# Reading a minibinder's interface with an AIG2-like protein

A phenylalanine on a strand of the target marks a site that also takes in a leucine-bearing helix, a charged loop and the end of the chain. The target is a gamma-glutamylcyclotransferase AIG2-like domain-containing protein, and we compare variants of a 74-residue minibinder against it.

Target sequence: MSFYFAYGVSLNRKLMAERCAGCKPTVSATLANYQLVFTGWSRVFHGATASLKPFRGAHVKGGVYEVPDAALKKLDVAEGFPAQCIKQNVTVNTETGESLACFTYAPAHQSAEGKPAAEYLALLQQGYREWGLV

Starting binder: QSPETRQKIKPMKIYLKFGAMRQFLRDLKELSPEELRLLYRAIEKLREAFRRRGREEGVRAVEEGMRAVERALQ

Co-folded model of the target and the binder:
Amino acid sequence: MSFYFAYGVSLNRKLMAERCAGCKPTVSATLANYQLVFTGWSRVFHGATASLKPFRGAHVKGGVYEVPDAALKKLDVAEGFPAQCIKQNVTVNTETGESLACFTYAPAHQSAEGKPAAEYLALLQQGYREWGLV
Amino acid sequence: QSPETRQKIKPMKIYLKFGAMRQFLRDLKELSPEELRLLYRAIEKLREAFRRRGREEGVRAVEEGMRAVERALQ
Repeated sequence: MSFYFAYGVSLNRKLMAERCAGCKPTVSATLANYQLVFTGWSRVFHGATASLKPFRGAHVKGGVYEVPDAALKKLDVAEGFPAQCIKQNVTVNTETGESLACFTYAPAHQSAEGKPAAEYLALLQQGYREWGLV
Repeated sequence: QSPETRQKIKPMKIYLKFGAMRQFLRDLKELSPEELRLLYRAIEKLREAFRRRGREEGVRAVEEGMRAVERALQ
């Protein structure tokens, strides 16, 4: 059992259920000292997608999923790990005031910043609403 | 508002909701003075919505956005 910190389209619970059978949404959280940026170009979304940039004093909002060990490979495939991203360990601050050790996905290389598509932002906003982040 | 203006303003509000200030500032440079004034009014409403809900971090993010719009209009 691992904890996954989602900050992109995996916040959408219906999309995540397709990516990770048996993954359970748990608690909203923040990742300190990172800034939410938009980088790269997604062939699926036709624009930049959510990425993390180290930045002292900034925070990135997200949600935590419990991930059964059996589900990890399918989730990795859906996120494009290891070919398209890295998997890194982070500590998040939960809405309940606790620190929680998680993993998350981030771009493998620094990609150029760009503009996200409207459809991508709509999905991200829906995920934010589902987690009470707005 | 025209559909084109709504399409420009909606993402800007979303960036503030996400705390994506870097993207907000980048896209702000693409707005005309009239669009900046419309944005200011739209995010003023967003600030009040956050205030009513007690979302202080949201209020601060929107106020930072409002100051950036003011600077762009100078």

All structures and binding outcomes here are computed, and only experiments could confirm them. Each design modifies the parent sequence, meaning the best binder so far.

## Design 1

Problem: With Y15R/R55V, would you call the binder stronger or weaker?

Solution: Far weaker, by prediction, with no reliable pose. In the parent sequence, Y15 rests against target F38, P116 and L121, while R55 hydrogen-bonds to the target's V134 backbone. Placing charge in that nonpolar patch could hurt, as could losing the bond.

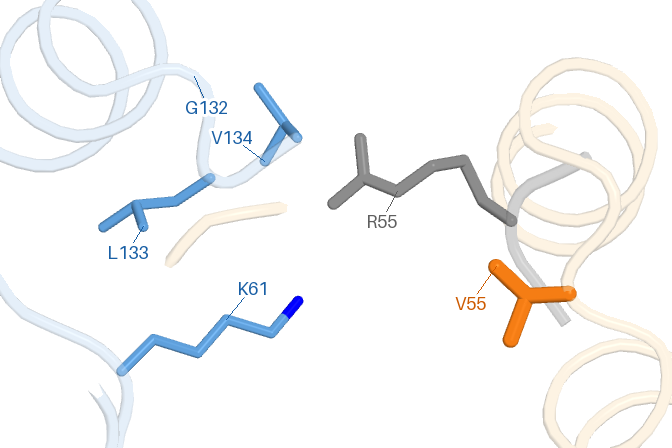
R55V is overlaid on the earlier pose near target K61, G132 and V134, with the old side chain gray, the new orange and target residues blue. In every panel, a dashed line is a polar contact in that particular model; some don't hold up in repeat predictions, and the text doesn't count them.

## Design 2

Problem: Is binding lost with R26P/D27G?

Solution: Yes, predicted binding declines sharply, and placement becomes uncertain. The original residues only graze target E113, G114 and K115, so the likelier cause is that proline and glycine destabilize the binder's second helix.

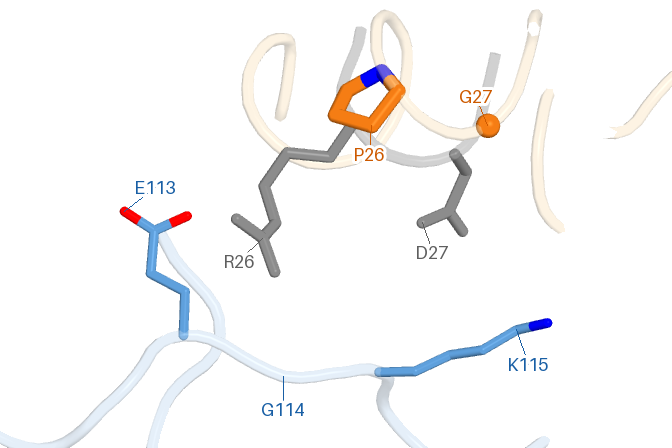
R26P/D27G appears beside target E113, G114 and K115.

## Design 3

Problem: Should R22K/R26M bind worse than the parent sequence?

Solution: Yes, it is predicted to bind far worse, without a dependable pose. Binder R22 originally touches target V37 and forms a salt bridge with E113. Lysine keeps the charge but may miss arginine's geometry, and R26M could share the blame.

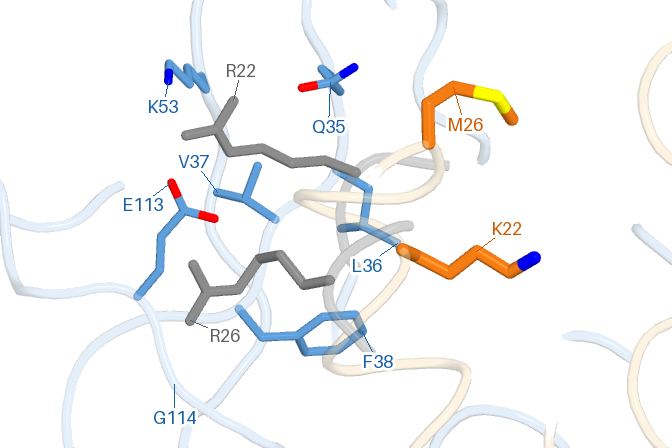
R22K/R26M is overlaid on the earlier pose near target V37, K53 and E113.

## Design 4

Problem: Suppose we introduce Y15F/E30W. What happens to binding?

Solution: It is expected to weaken greatly. F15 keeps tyrosine's packing partners, but W30 gives up a salt bridge to target K115, and binder R55 loses its bond to target V134. New packing by binder F18 and F50 apparently cannot compensate.

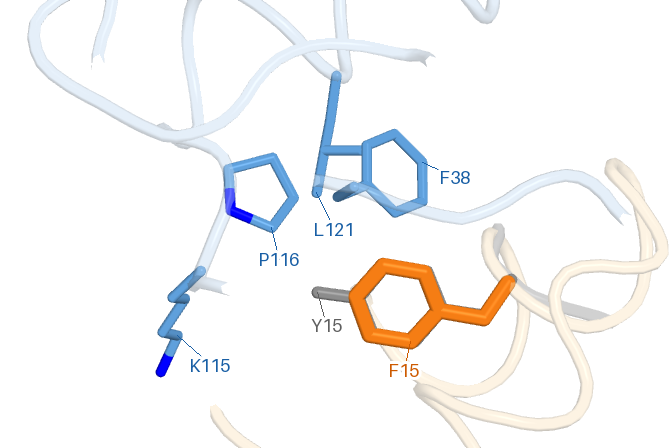
Y15F is shown with target F38, P116 and L121.

## Design 5

Problem: Would K17N/R55N be a gain or a loss?

Solution: A large predicted loss, leaving no trustworthy pose. K17, in the binder's first helix, and R55, in a loop, originally hydrogen-bond to target Q125 and V134 respectively. Asparagine may be too short to substitute.

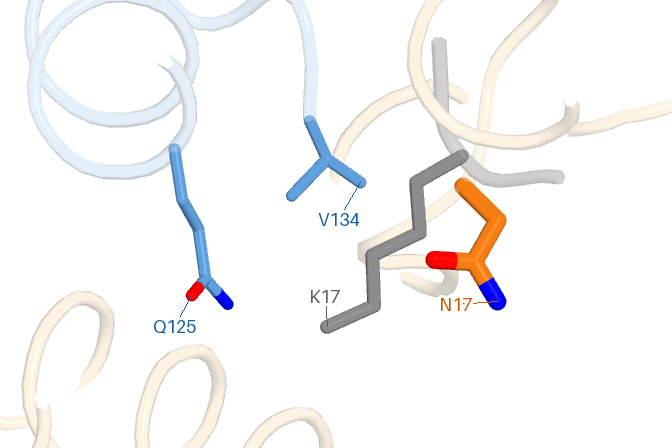
K17N is shown with target Q125 and V134.

## Design 6

Problem: Is I14F/Q23T expected to enhance or reduce affinity?

Solution: It is expected to enhance it greatly, and this becomes the parent sequence. F14 still meets target L121 and Q125, and T23 still meets F38. Elsewhere, binder F18 reaches target L121, while binder R22 and R26 gain hydrogen bonds to target Q35 and G114. The pair may seat the helices better, though neither replacement earns the credit alone.

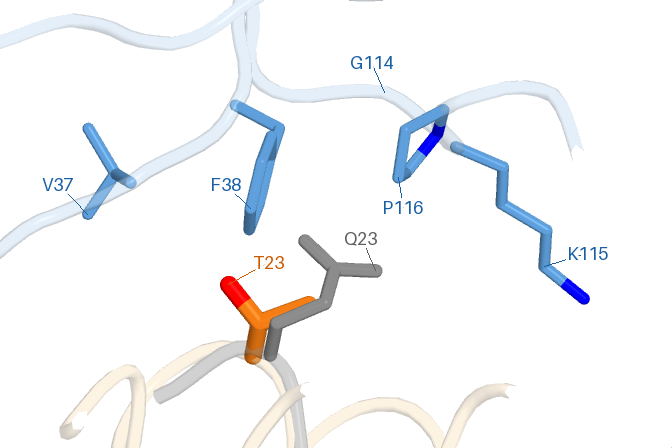
Q23T appears near target V37, F38 and P116.

## Design 7

Problem: Does E30M/E57N make a stronger or weaker binder?

Solution: Weaker, as modelled. The binder loses E30's salt bridge to target K115 and, on its fourth helix, E57's hydrogen bond to target H59. Neither neutral replacement finds a lasting partner.

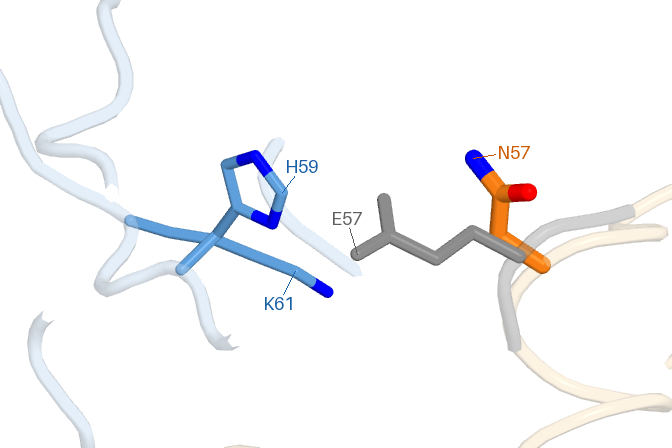
E57N is shown with target H59 and K61.

## Design 8

Problem: Is binding lost with Y15M/F18Y?

Solution: Yes, computed binding falls steeply, and no convincing pose emerges. Methionine removes the ring beside target F38. Tyrosine adds a hydroxyl where binder F18 nestles among target L36, L121, L124 and Y128, possibly a costly place to bury a polar group.

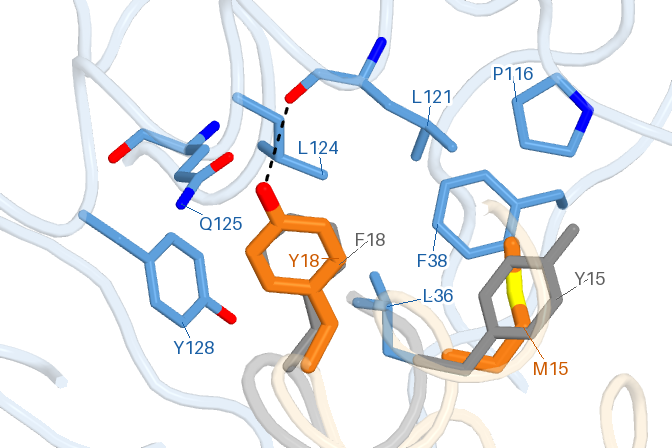
Y15M/F18Y appears among target L36, F38, L121, L124 and Y128.

## Design 9

Problem: In deciding what to keep, should we expect F18I/D27E to bind worse?

Solution: Yes, it is predicted to trail the parent sequence. I18 keeps target L36 and Y128 and adds F38, but leaves L121, L124 and Q125. Although E27 now touches target K115, binder R26, R53 and R55 lose bonds to the target backbone.

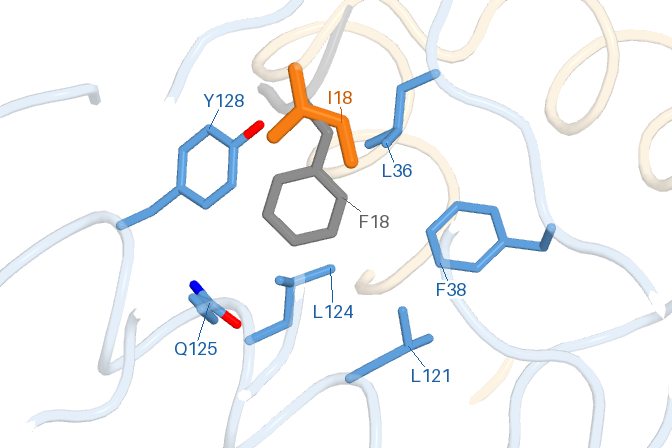
F18I is shown with target L36, F38, L121 and Y128.

## Design 10

Problem: Suppose the binder carries R26Y/R55Q. How does binding respond?

Solution: It is predicted to weaken greatly. Y26 loses the bond to the target's G114 backbone, and Q55 merely brushes V134 where arginine bonds to G132 and V134. Arginine's reach and hydrogen-bond donors probably suit these backbone carbonyls.

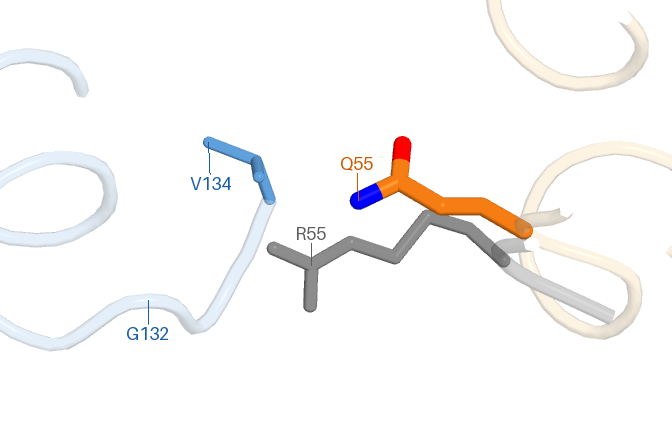
R55Q appears beside target G132 and V134.

## Design 11

Problem: Would F14I/F18I be a gain or a loss?

Solution: Neither, by prediction, so the parent sequence stays. I14 retains target L121 and Q125, and I18 retains L36, L124 and Y128. Branched nonpolar side chains can apparently stand in for this pair of rings.

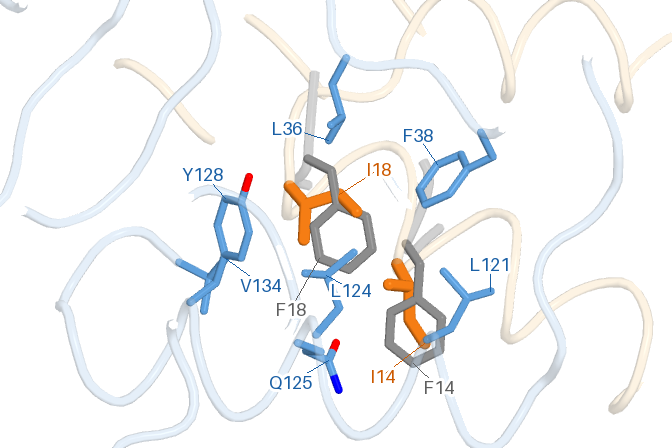
F14I/F18I is shown with target L36, L121, L124, Q125 and Y128.

## Design 12

Problem: Is R26T/R55W expected to enhance or reduce affinity?

Solution: A large reduction is expected, with no settled pose. Both arginines bond to the target backbone in the parent sequence, a role that short threonine and bulky tryptophan may be unable to fill.

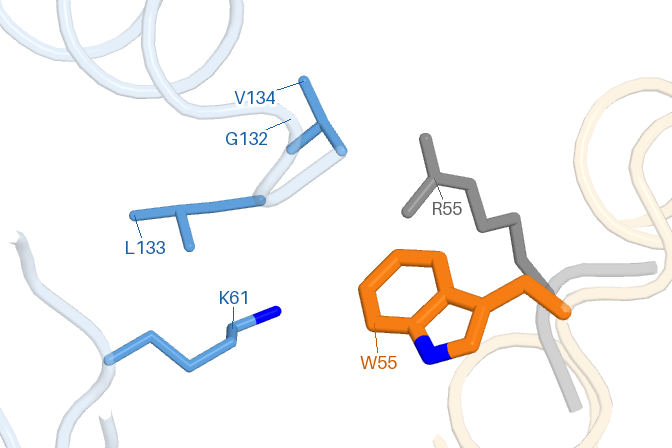
R55W is overlaid on the earlier pose near target K61, G132 and V134.

## Design 13

Problem: Would you call R26K/E30R stronger or weaker?

Solution: Neither; predicted binding is comparable, and the parent sequence stays. K26 trades the bond to target G114 for a salt bridge with E113, while R30 loses the bridge to K115. That bridge thus seems dispensable here, so its loss alone may not explain designs 4 and 7.

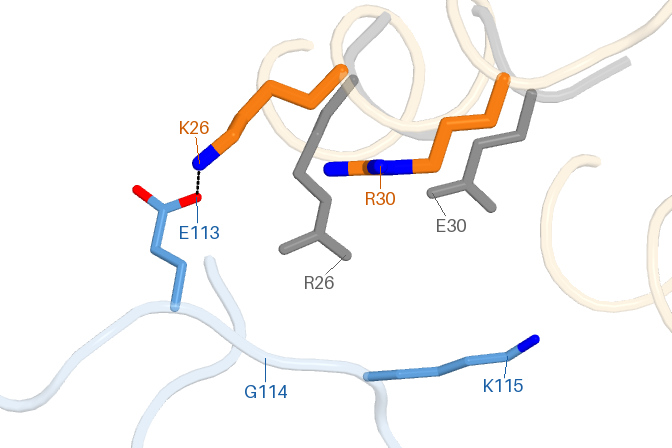
R26K/E30R appears beside target E113, G114 and K115.

## Design 14

Problem: Is binding lost with P11N/G19S?

Solution: No, predicted binding improves, giving a new parent sequence. N11 touches target L121 as proline does, and loop residue S19 only skims H59 and K61, which explains little. Binder Q7 and F14 gain packing against target A118 and A122, perhaps because removing proline relaxes the first helix.

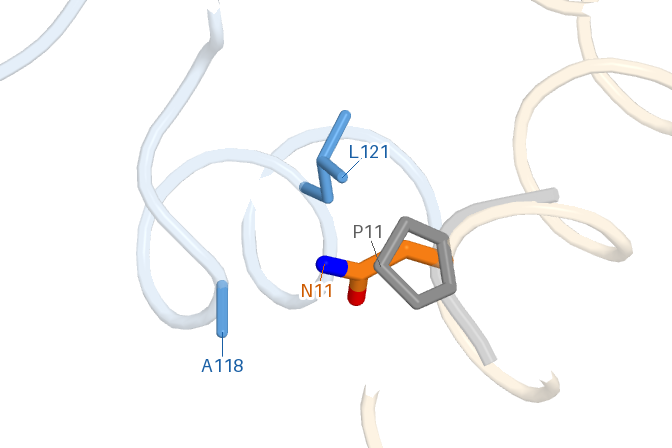
P11N is shown with target A118 and L121.

## Design 15

Problem: Should F18I/T23Q bind worse than the parent sequence?

Solution: Yes, far worse, as computed. Q23 still touches target F38, but the binder shifts, and I18 has no stable contact where phenylalanine lies against the target helix. Losing that nonpolar anchor plausibly contributes.

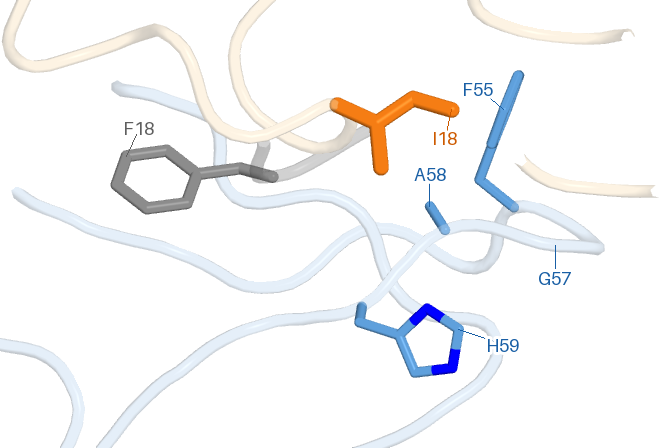
F18I appears near target F55, G57, A58 and H59, with the old binder overlaid on the new pose.

## Design 16

Problem: Suppose F14I/F18I enters the current parent sequence. What happens to binding?

Solution: Little change is predicted, and the pair is not kept. I14 holds target L121 and Q125, while I18 meets L36 and Y128 and forms a backbone hydrogen bond with Y128. The contrast with design 15 suggests that T23 matters, or that I18 works best alongside I14.

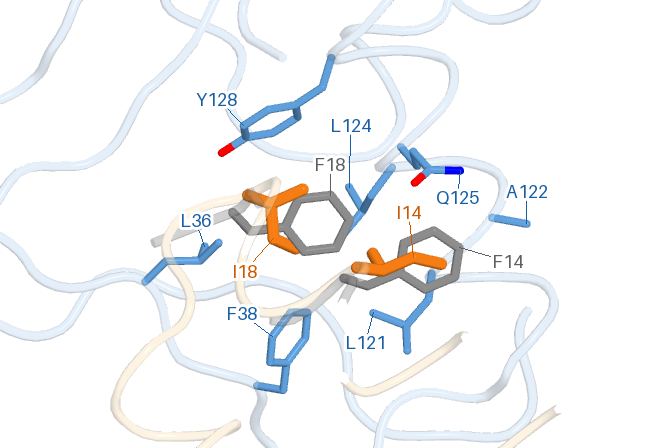
F14I/F18I is shown with target L36, L121, A122, Q125 and Y128.

## What this target wants

Design 14 is the best overall, carrying P11N/I14F/G19S/Q23T, and is predicted to bind far better than the start.

Final binder: QSPETRQKIKNMKFYLKFSAMRTFLRDLKELSPEELRLLYRAIEKLREAFRRRGREEGVRAVEEGMRAVERALQ

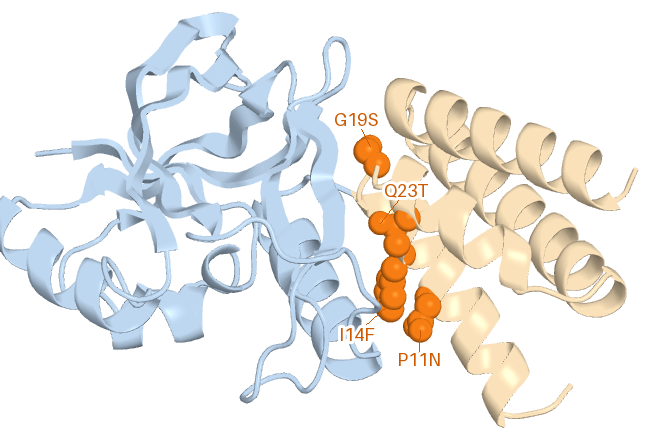
The final complex shows the target in pale blue, the binder in pale orange and side chains changed from the start as orange spheres.

The predictions favor a nonpolar center, with binder F14 and F18 against the target helix from L121 to Y128, and binder Y15 and the compact T23 against target F38. Isoleucines at 14 and 18 are tolerated together. N11 and S19 are favored as a pair.

Around this center, they favor long, positively charged binder side chains: R22 for target E113, arginine or lysine at 26 for the same loop, and R53 and R55 for the target's terminal backbone. Binder E30 and E57 add contacts with target K115 and H59, although E30 can be replaced alongside R26K.

Because replacements come in pairs, individual blame remains uncertain. Still, the predictions discourage proline and glycine within the second helix, losing the ring at 15, adding a hydroxyl at 18, and replacing R55.